Q: The target is the DUF370 domain-containing protein from Isachenkonia alkalipeptolytica.

Target sequence: MKKGYNSKIGGNPLYIHLGGNAIVSSRDLLYIFDVKAFHQSKVNRELLRKMEAAGRVVTLEKGKSRSVIFIKRKNQPITIYYSPITAFTLLRRRNQYK

Starting nanobody, numbered sequentially: QVQLVESGGGLVQAGGSLRLSCAASESLSSLKYMGWFRQAPGPEREFVATIDLKDGDTYYRNSVKGRFTISRDNAKNTVYLQMNNMKPEDTAVYYCAALLPGGTMTGLEDWYWGQGTQVTVSS

This is the structural model for those sequences.
Amino acid sequence: MKKGYNSKIGGNPLYIHLGGNAIVSSRDLLYIFDVKAFHQSKVNRELLRKMEAAGRVVTLEKGKSRSVIFIKRKNQPITIYYSPITAFTLLRRRNQYK
Amino acid sequence: QVQLVESGGGLVQAGGSLRLSCAASESLSSLKYMGWFRQAPGPEREFVATIDLKDGDTYYRNSVKGRFTISRDNAKNTVYLQMNNMKPEDTAVYYCAALLPGGTMTGLEDWYWGQGTQVTVSS
Repeated sequence: MKKGYNSKIGGNPLYIHLGGNAIVSSRDLLYIFDVKAFHQSKVNRELLRKMEAAGRVVTLEKGKSRSVIFIKRKNQPITIYYSPITAFTLLRRRNQYK
Repeated sequence: QVQLVESGGGLVQAGGSLRLSCAASESLSSLKYMGWFRQAPGPEREFVATIDLKDGDTYYRNSVKGRFTISRDNAKNTVYLQMNNMKPEDTAVYYCAALLPGGTMTGLEDWYWGQGTQVTVSS
């Protein structure tokens, strides 16, 4: 069996496409939320204002956000992505290697 | 299109103070956020401080909170960064940055940038 073949069958994908031009390492993905559920919390909306003011919020497709994704890269602050892809679909991608 | 012009950079001894200015080509009331990012050799451009130009709320990187103060003068279309108790790790090129209202947040791609001003803190 070739080295890379078994790792693709038995593990999480190395990278996940979030929509638009955004591809992230699966290791950096902290949380995936449905956009409507996420925005119901005042605490979450306050966090978003802080992150927005620091330039740490990325909207991947204007007017079409379905999910909110938290990305934490080593030695960097969290970045929040708004993706047109549903949280359900992104969770499936994270758990599959296709 | 927003043009931003920084001034006030230079050499300062550790523990000293320096004030940066950034003049905008448009009224500050037409902007959403304005502030400062910095880039030292090696690391990418990092957030320093911004002000929300509608309500005046200010935001700071943790490592500068209590030492740096961002403020504005609407009549002069200018934002200031007062940098006190400066440390060698504050050495960087400081960039003024601004964000217009009404867009979607695409990270730093939607921000307008100045050309940068060097700040050097000597031991």

A: Every structure and binding outcome discussed here is a computational prediction, not a measurement.

Q: What is the expected effect on binding of the nanobody swaps L99R/L108Q/W111F?

A: They are expected to diminish binding, so the starting design remains the parent sequence. All three lie in CDR3. Binder L108 rests against target G55, which the polar glutamine only grazes, while F111 keeps the tryptophan's contact there. Neither residue at binder position 99 steadily touches the target. Binder E44 gains a salt bridge to target R56, but binder K32 loses its bridge to target E52, and binder T104 leaves target T59.

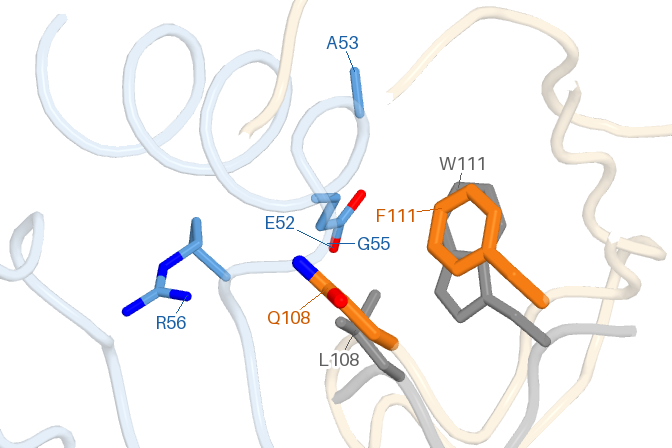
W111F and L108Q near target E52, A53, G55 and R56, with old side chains gray, new ones orange and target residues blue. Here and below, any dashes link polar atoms that lie close in one sampled model; the text counts only contacts that most of the models share.

Q: Would K32R/Y33S/L108M hurt the binder's grip on the target?

A: Yes, it is predicted to weaken binding greatly. In the parent's CDR1, K32 forms a salt bridge with target E52, while Y33 hydrogen-bonds to that glutamate and lies against it and target A53. The variant has no reliable placement, so its contacts are unknown, but serine is probably too small to stand in for the ring.

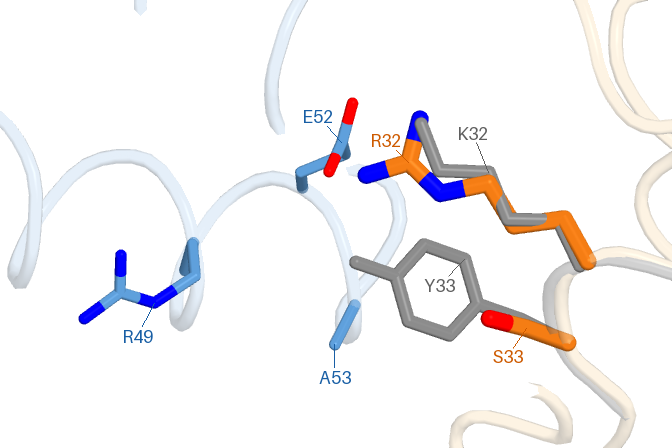
K32R and Y33S overlaid on the parent's pose, with target R49, E52 and A53.

Q: Can K32T/Y33H/G107Q be regarded as beneficial for engaging the target?

A: No, it is predicted to be highly detrimental, and no dependable binding mode emerges. Threonine cannot replace the lysine's charge beside target E52. In CDR3, G107 makes a backbone hydrogen bond with target strand residue V57, and adding a side chain may crowd that pairing.

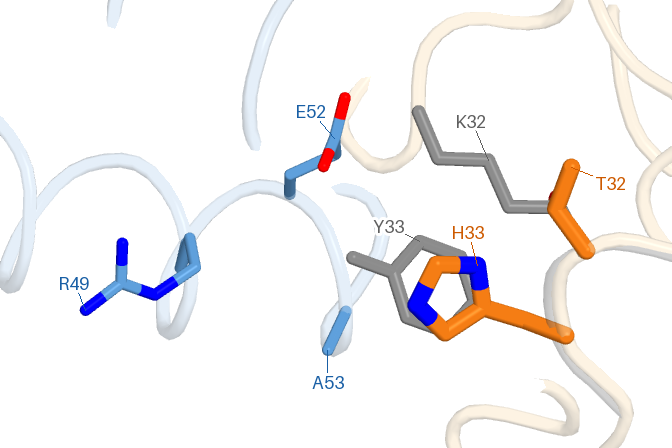
Y33H and K32T overlaid on the parent's pose, with target R49, E52 and A53.

Q: Gain, loss or no change from L28F/D52L/L108Q/W111F?

A: A large predicted loss, with the binder's placement uncertain. In the parent, L28 in CDR1 and D52 in CDR2 make no lasting target contact, while L108 and W111 both lean on target G55. Disturbing that nonpolar cover may contribute, but the contacts do not explain the size of the loss.

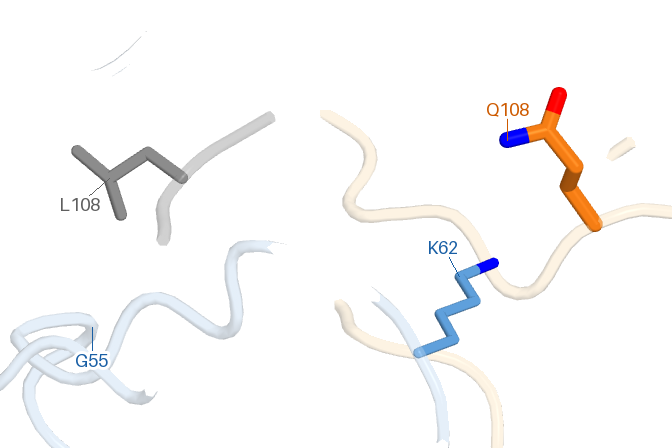
L108Q overlaid on the parent's pose, with target G55 and K62.

Q: Would L99R/T104V/M105P/T106R bind less well than the parent sequence?

A: No, it is predicted to bind better, and it becomes the parent sequence. In CDR3, V104 keeps the threonine's contacts with target T59 and K62. P105, like the methionine, sits against target E52 and V57 and hydrogen-bonds through its backbone to target T59. Binder T106 only brushed this strand, whereas R106 hydrogen-bonds to the backbone of target T59. Binder R99 has no steady partner.

Elsewhere, binder E44 pairs with target R56 and binder W111 reaches target A53, though binder K32 loses its bridge to target E52. Proline may stiffen the loop while arginine fastens it to the strand, but no swap is isolated here.

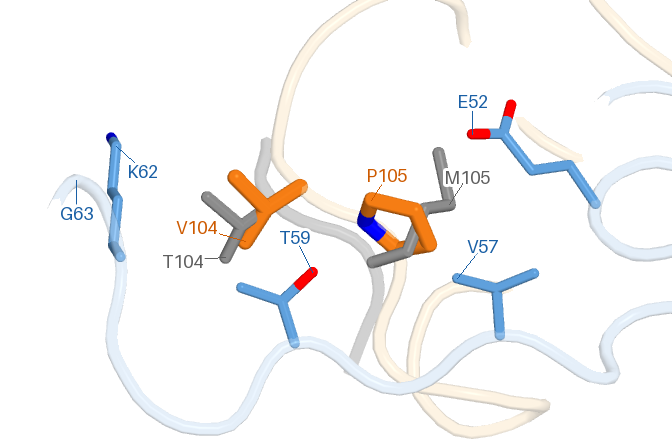
M105P and T104V with target E52, V57, T59, K62 and G63.

Q: What is Y33A/D57G/W111A expected to do to binding?

A: It is expected to diminish binding sharply, leaving no trustworthy pose. The parent's Y33 covers target E52 and A53, its W111 covers target A53 and G55, and its CDR2 residue D57 forms a salt bridge with target R49. Alanine and glycine offer neither the bulk nor the charge, probably leaving the target helix poorly held.

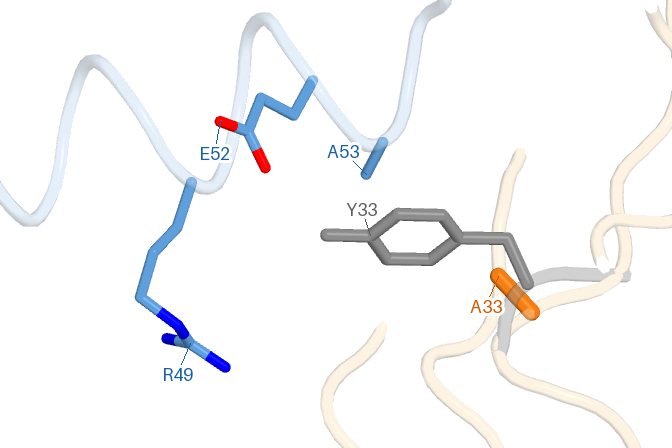
Y33A overlaid on the parent's pose, with target R49, E52 and A53.

Q: Would Y33D/D57I/Y59D/P105A loosen the binder's grip?

A: Yes, modelled binding is far weaker, and the variant cannot be placed reliably. The parent's Y59, in CDR2, hydrogen-bonds to target R49 and lies against target K50 and A53. This trial removes that ring, the acid paired with target R49 and the proline beside the strand. An aspartate at binder position 33 may also repel target E52.

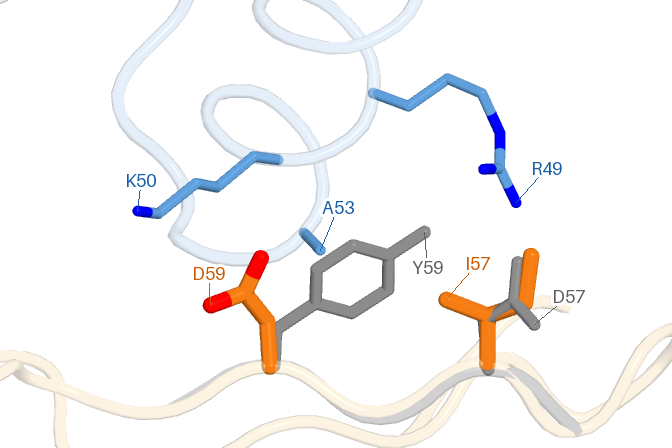
Y59D and D57I overlaid on the parent's pose, with target R49, K50 and A53.

Q: Is Y33R/T50L/D57H/Y59H beneficial for engagement?

A: No, it is predicted to be strongly detrimental, with no settled arrangement. Binder T50, in CDR2, hydrogen-bonds to the backbone of target A53, which a leucine side chain cannot do. Both tyrosines facing the helix and the acid facing target R49 also go, so the cause may be shared.

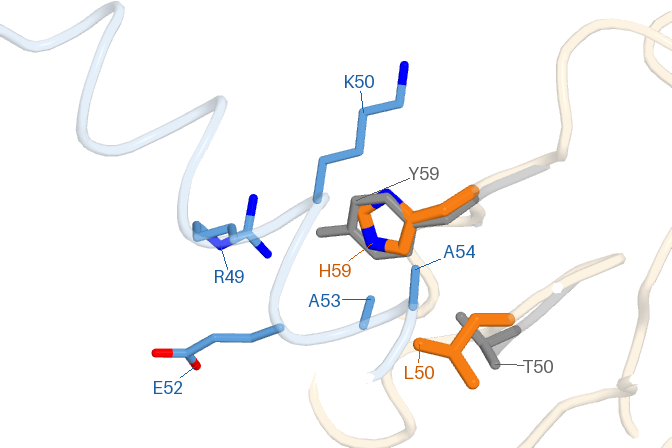
Y59H and T50L overlaid on the parent's pose, with target R49, K50, E52, A53 and A54.

Q: Gain, loss or no change from D57F/Y59A/R106Y/G107D?

A: A large computed loss, and the binder shifts. Its F57 touches target R49 without the salt bridge, and its A59 scarcely reaches target A53. In CDR3, Y106 meets target V35, H39 and Y82, while D107 gives up the backbone pairing with target V57 for contacts with target K62 and G63. Framework F37 also leaves target A54. The new contacts apparently cannot make up for the old alignment.

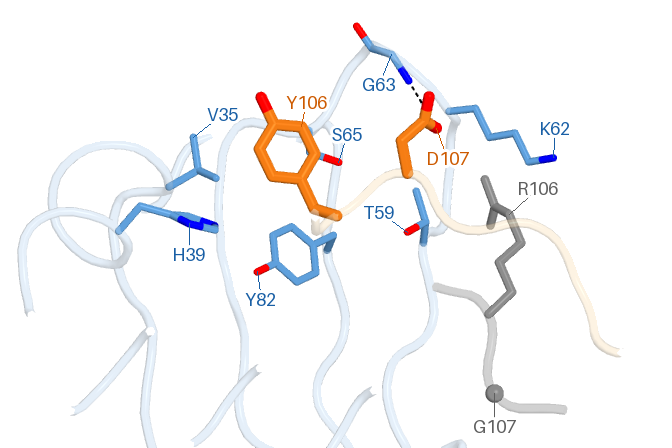
R106Y and G107D, with the parent overlaid on the new pose, beside target V35, H39, T59, K62, G63, S65 and Y82.

Q: Would V104T/G107A/L108N bind less well than the parent sequence?

A: Yes, far less well in the prediction. The pose moves: binder residue 104 goes from target T59 and K62 to target Y82, and binder N108 lacks the leucine's contact with target G55. Binder residues 105 and 107 lose their backbone pairing with the target strand. Even a methyl group at 107 may be too much, though the two polar swaps could also be responsible.

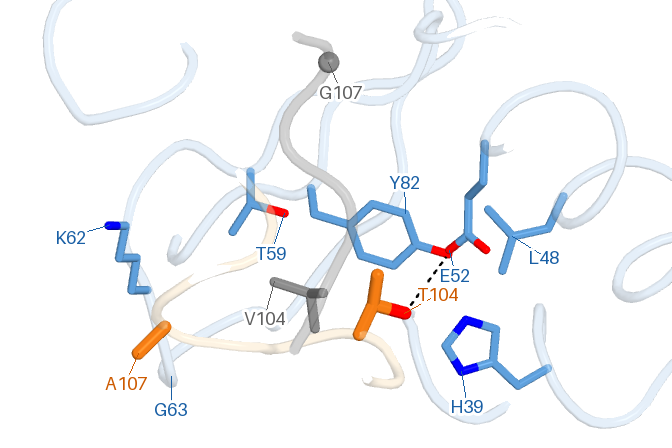
G107A and V104T, with the parent overlaid on the new pose, beside target H39, L48, E52, T59, K62, G63 and Y82.

Q: What effect is expected from Y59S/V104S/G107Y?

A: Binding is expected to fall steeply, and the complex is left undefined. The serines shrink the binder's Y59, which lay along the target helix, and V104, which met target T59 and K62. Tyrosine adds a large ring where glycine approached target V57, plausibly obstructing their backbone bond.

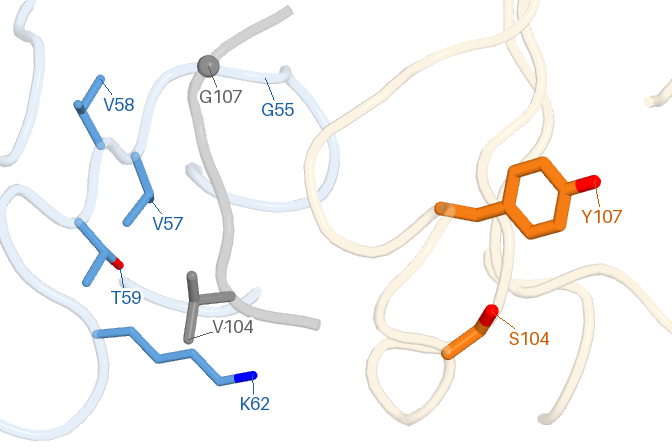
G107Y and V104S overlaid on the parent's pose, with target G55, V57, V58, T59 and K62.

Q: Would Y33T/D57Y/Y59E/P105K hurt the grip?

A: Yes, it is predicted to weaken it severely, with no credible docked position. A flexible, charged lysine replaces the compact proline against target E52 and V57. The binder also gives up its rings at 33 and 59 and its charge pairing with target R49, so both helix and strand contacts probably suffer.

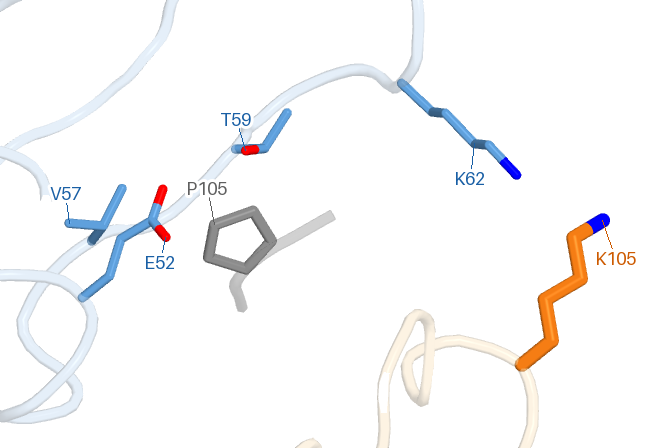
P105K overlaid on the parent's pose, with target E52, V57, T59 and K62.

Q: Can Y33W/Y59D/P105L be counted as beneficial?

A: No, it is computed to be very detrimental, and its pose is unresolved. Tryptophan keeps binder position 33 aromatic and leucine keeps 105 nonpolar, but both are larger than the residues that fitted around target E52. Shape may matter there, or losing binder Y59 from the target helix may be enough.

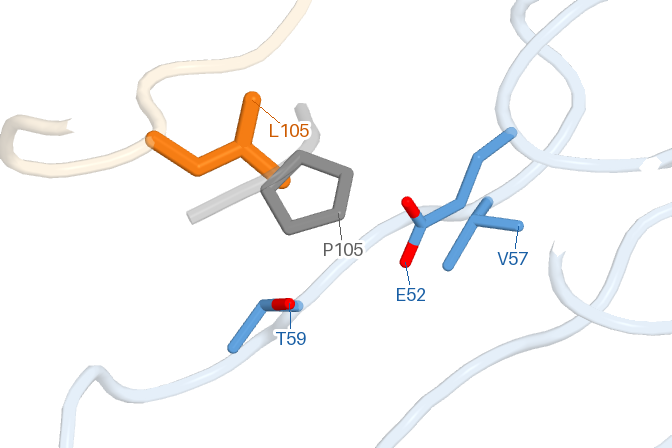
P105L overlaid on the parent's pose, with target E52, V57 and T59.

Q: Gain, loss or no change from D52Y/K54S/W111F?

A: A predicted gain, and this becomes the parent sequence. In CDR2, D52 hardly reached target R49, whereas Y52 lies against it and hydrogen-bonds to its backbone. Binder position 54 has no steady contact either way, and the smaller F111 keeps target A53 but lets go of target G55.

Binder K32 and Y33 regain their salt bridge and hydrogen bond to target E52, and framework F47 meets target A53. In exchange, that alanine loses its hydrogen bond from binder T50 and its contact with binder Y59, and binder E44 parts from target R56. Tyrosine suits an arginine's long side chain, so the new ring is a plausible contributor, but the swaps share the credit.

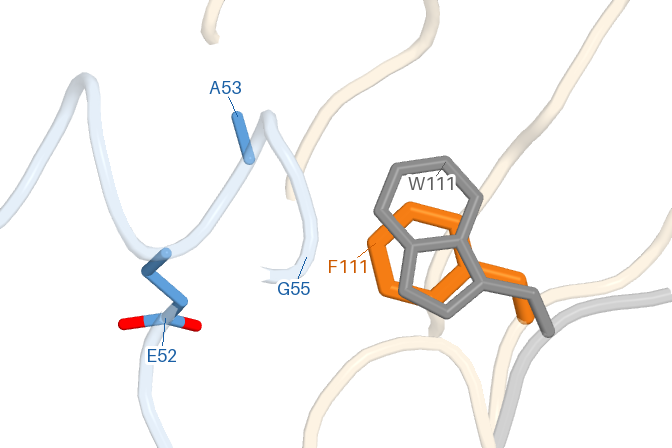
W111F with target E52, A53 and G55.

Q: Would Y52R/V104I/P105M bind less well than this parent sequence?

A: Yes, predicted binding is much poorer. Binder R52 puts a positive charge beside target R49, which also loses its salt bridge with binder D55, suggesting repulsion. In CDR3, I104 keeps target T59 but not K62, while M105 retains the proline's packing and its pairing with the target backbone.

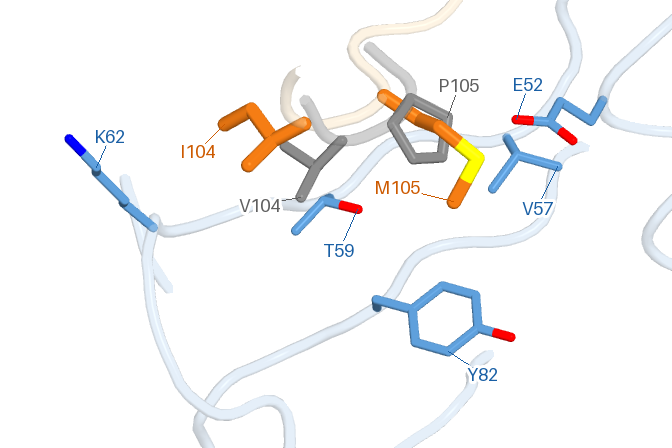
P105M and V104I with target E52, V57, T59, K62 and Y82.

Q: What is the expected effect of Y33F/P105G/R106Y/L108Q?

A: It is expected to diminish binding greatly. Binder F33 still covers target E52 and A53 but lacks the hydroxyl that bonded to the glutamate. Binder G105 makes backbone hydrogen bonds without the proline's packing, and Y106 merely skims the strand that arginine bonded to. Binder Q108 still meets target G55. A floppier, less anchored CDR3 may be part of the cost.

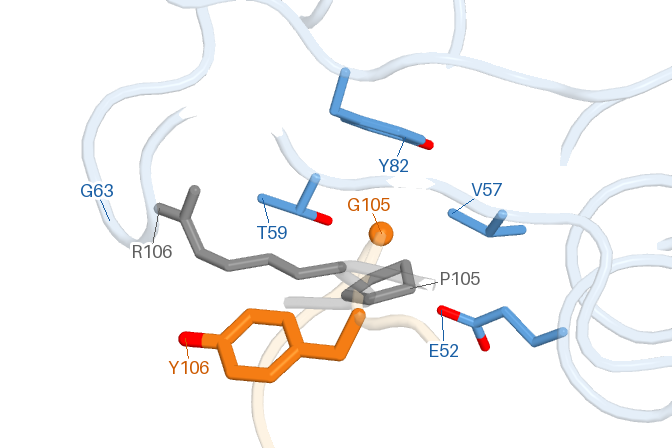
P105G and R106Y, with the parent overlaid on the new pose, beside target E52, V57, T59, G63 and Y82.

Q: Would L53M/R99L/V104T/P105M hurt the binder's hold?

A: Yes, the modelled hold is far weaker, and the placement is doubtful. Binder L53, in CDR2, has no steady contact, and binder R99 only grazes target E52. The three CDR3 swaps restore starting residues, which hints that V104 and P105 along the target strand, or R99 indirectly, support the loop's shape. Contacts alone do not explain so large a drop.

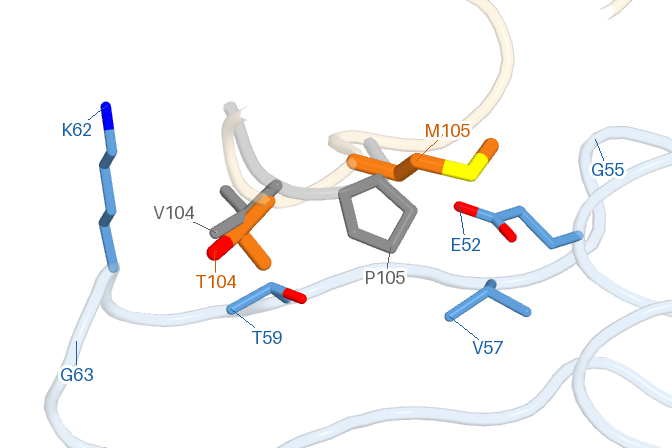
P105M and V104T with target E52, G55, V57, T59, K62 and G63.

Q: Can T50S/Y52K/L108V be regarded as beneficial?

A: No, it is predicted to be highly detrimental, with no convincing fit. Binder T50 and L108 rest against target A53 and G55 respectively, and smaller replacements may leave gaps. Lysine removes the ring beside target R49 and, like arginine at that position, may be repelled by it.

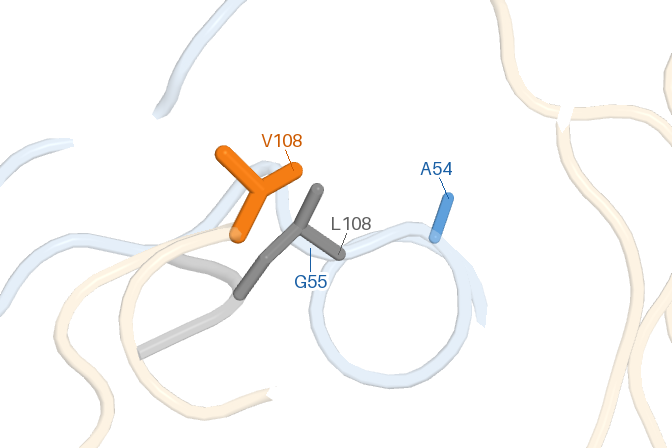
L108V with target A54 and G55.

Q: Gain, loss or no change from Y33F/D57Y/Y59D/G107S?

A: A large predicted loss. Binder F33 drops the hydrogen bond to target E52, binder Y57 touches target R49 without a salt bridge, and binder D59 keeps target K50 but loses the hydrogen bonds to target E46 and R49. Binder S107 bonds to the backbone of target T59 in place of the pairing with target V57. Fresh contacts from binder P105 to target L48 and Y82 apparently do not compensate.

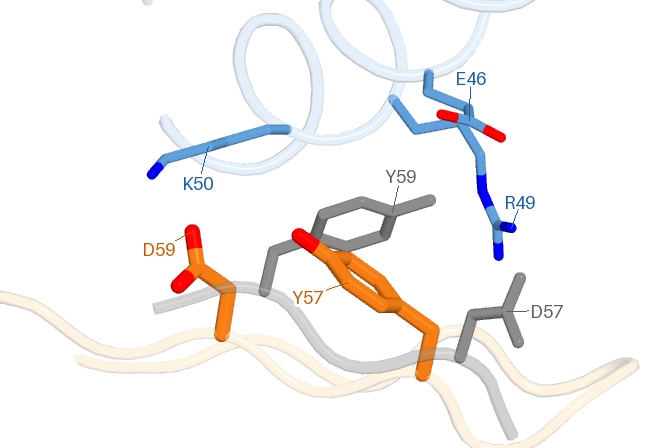
Y59D and D57Y with target E46, R49 and K50.

Q: Which design comes out best overall?

A: The one carrying D52Y/K54S/L99R/T104V/M105P/T106R/W111F. It is predicted to bind far better than the starting nanobody, with a confidently modelled interface.

Its sequence: QVQLVESGGGLVQAGGSLRLSCAASESLSSLKYMGWFRQAPGPEREFVATIYLSDGDTYYRNSVKGRFTISRDNAKNTVYLQMNNMKPEDTAVYYCAARLPGGVPRGLEDFYWGQGTQVTVSS

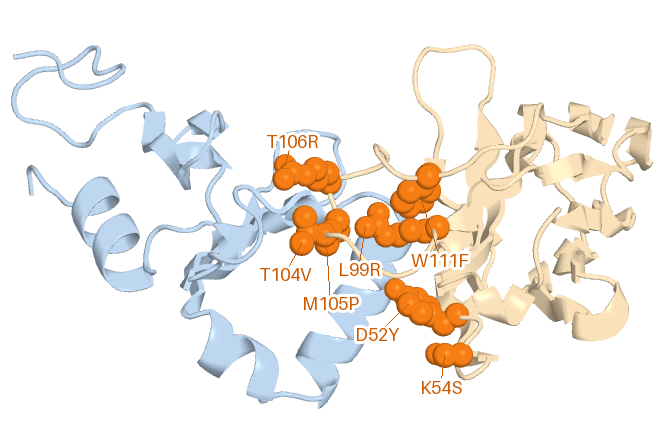
The whole final complex, with the target pale blue, the binder pale orange and side chains that differ from the start as orange spheres.

Q: What does this target want from a binder?

A: The predictions favor holding its helix and neighboring strand together, though the swaps came in groups, so individual preferences are inferences. Along the helix, they favor tyrosines at binder positions 33, 52 and 59, which combine packing with hydrogen bonds. Complementary charges accompany them: binder K32 for target E52, and binder D55 and D57 for target R49. Binder F37, F47 and F111 give nonpolar cover to the patch formed by target A53 and A54.

Along the strand, they favor a CDR3 whose backbone pairs with target V57 and T59, with compact, nonpolar V104 and P105, a hydrogen-bonding R106, glycine at 107, and L108 against target G55. They disfavor positive charge at binder position 52, replacing the helix-facing tyrosines, removing the acid at 57, adding a side chain at 107 and making 108 polar.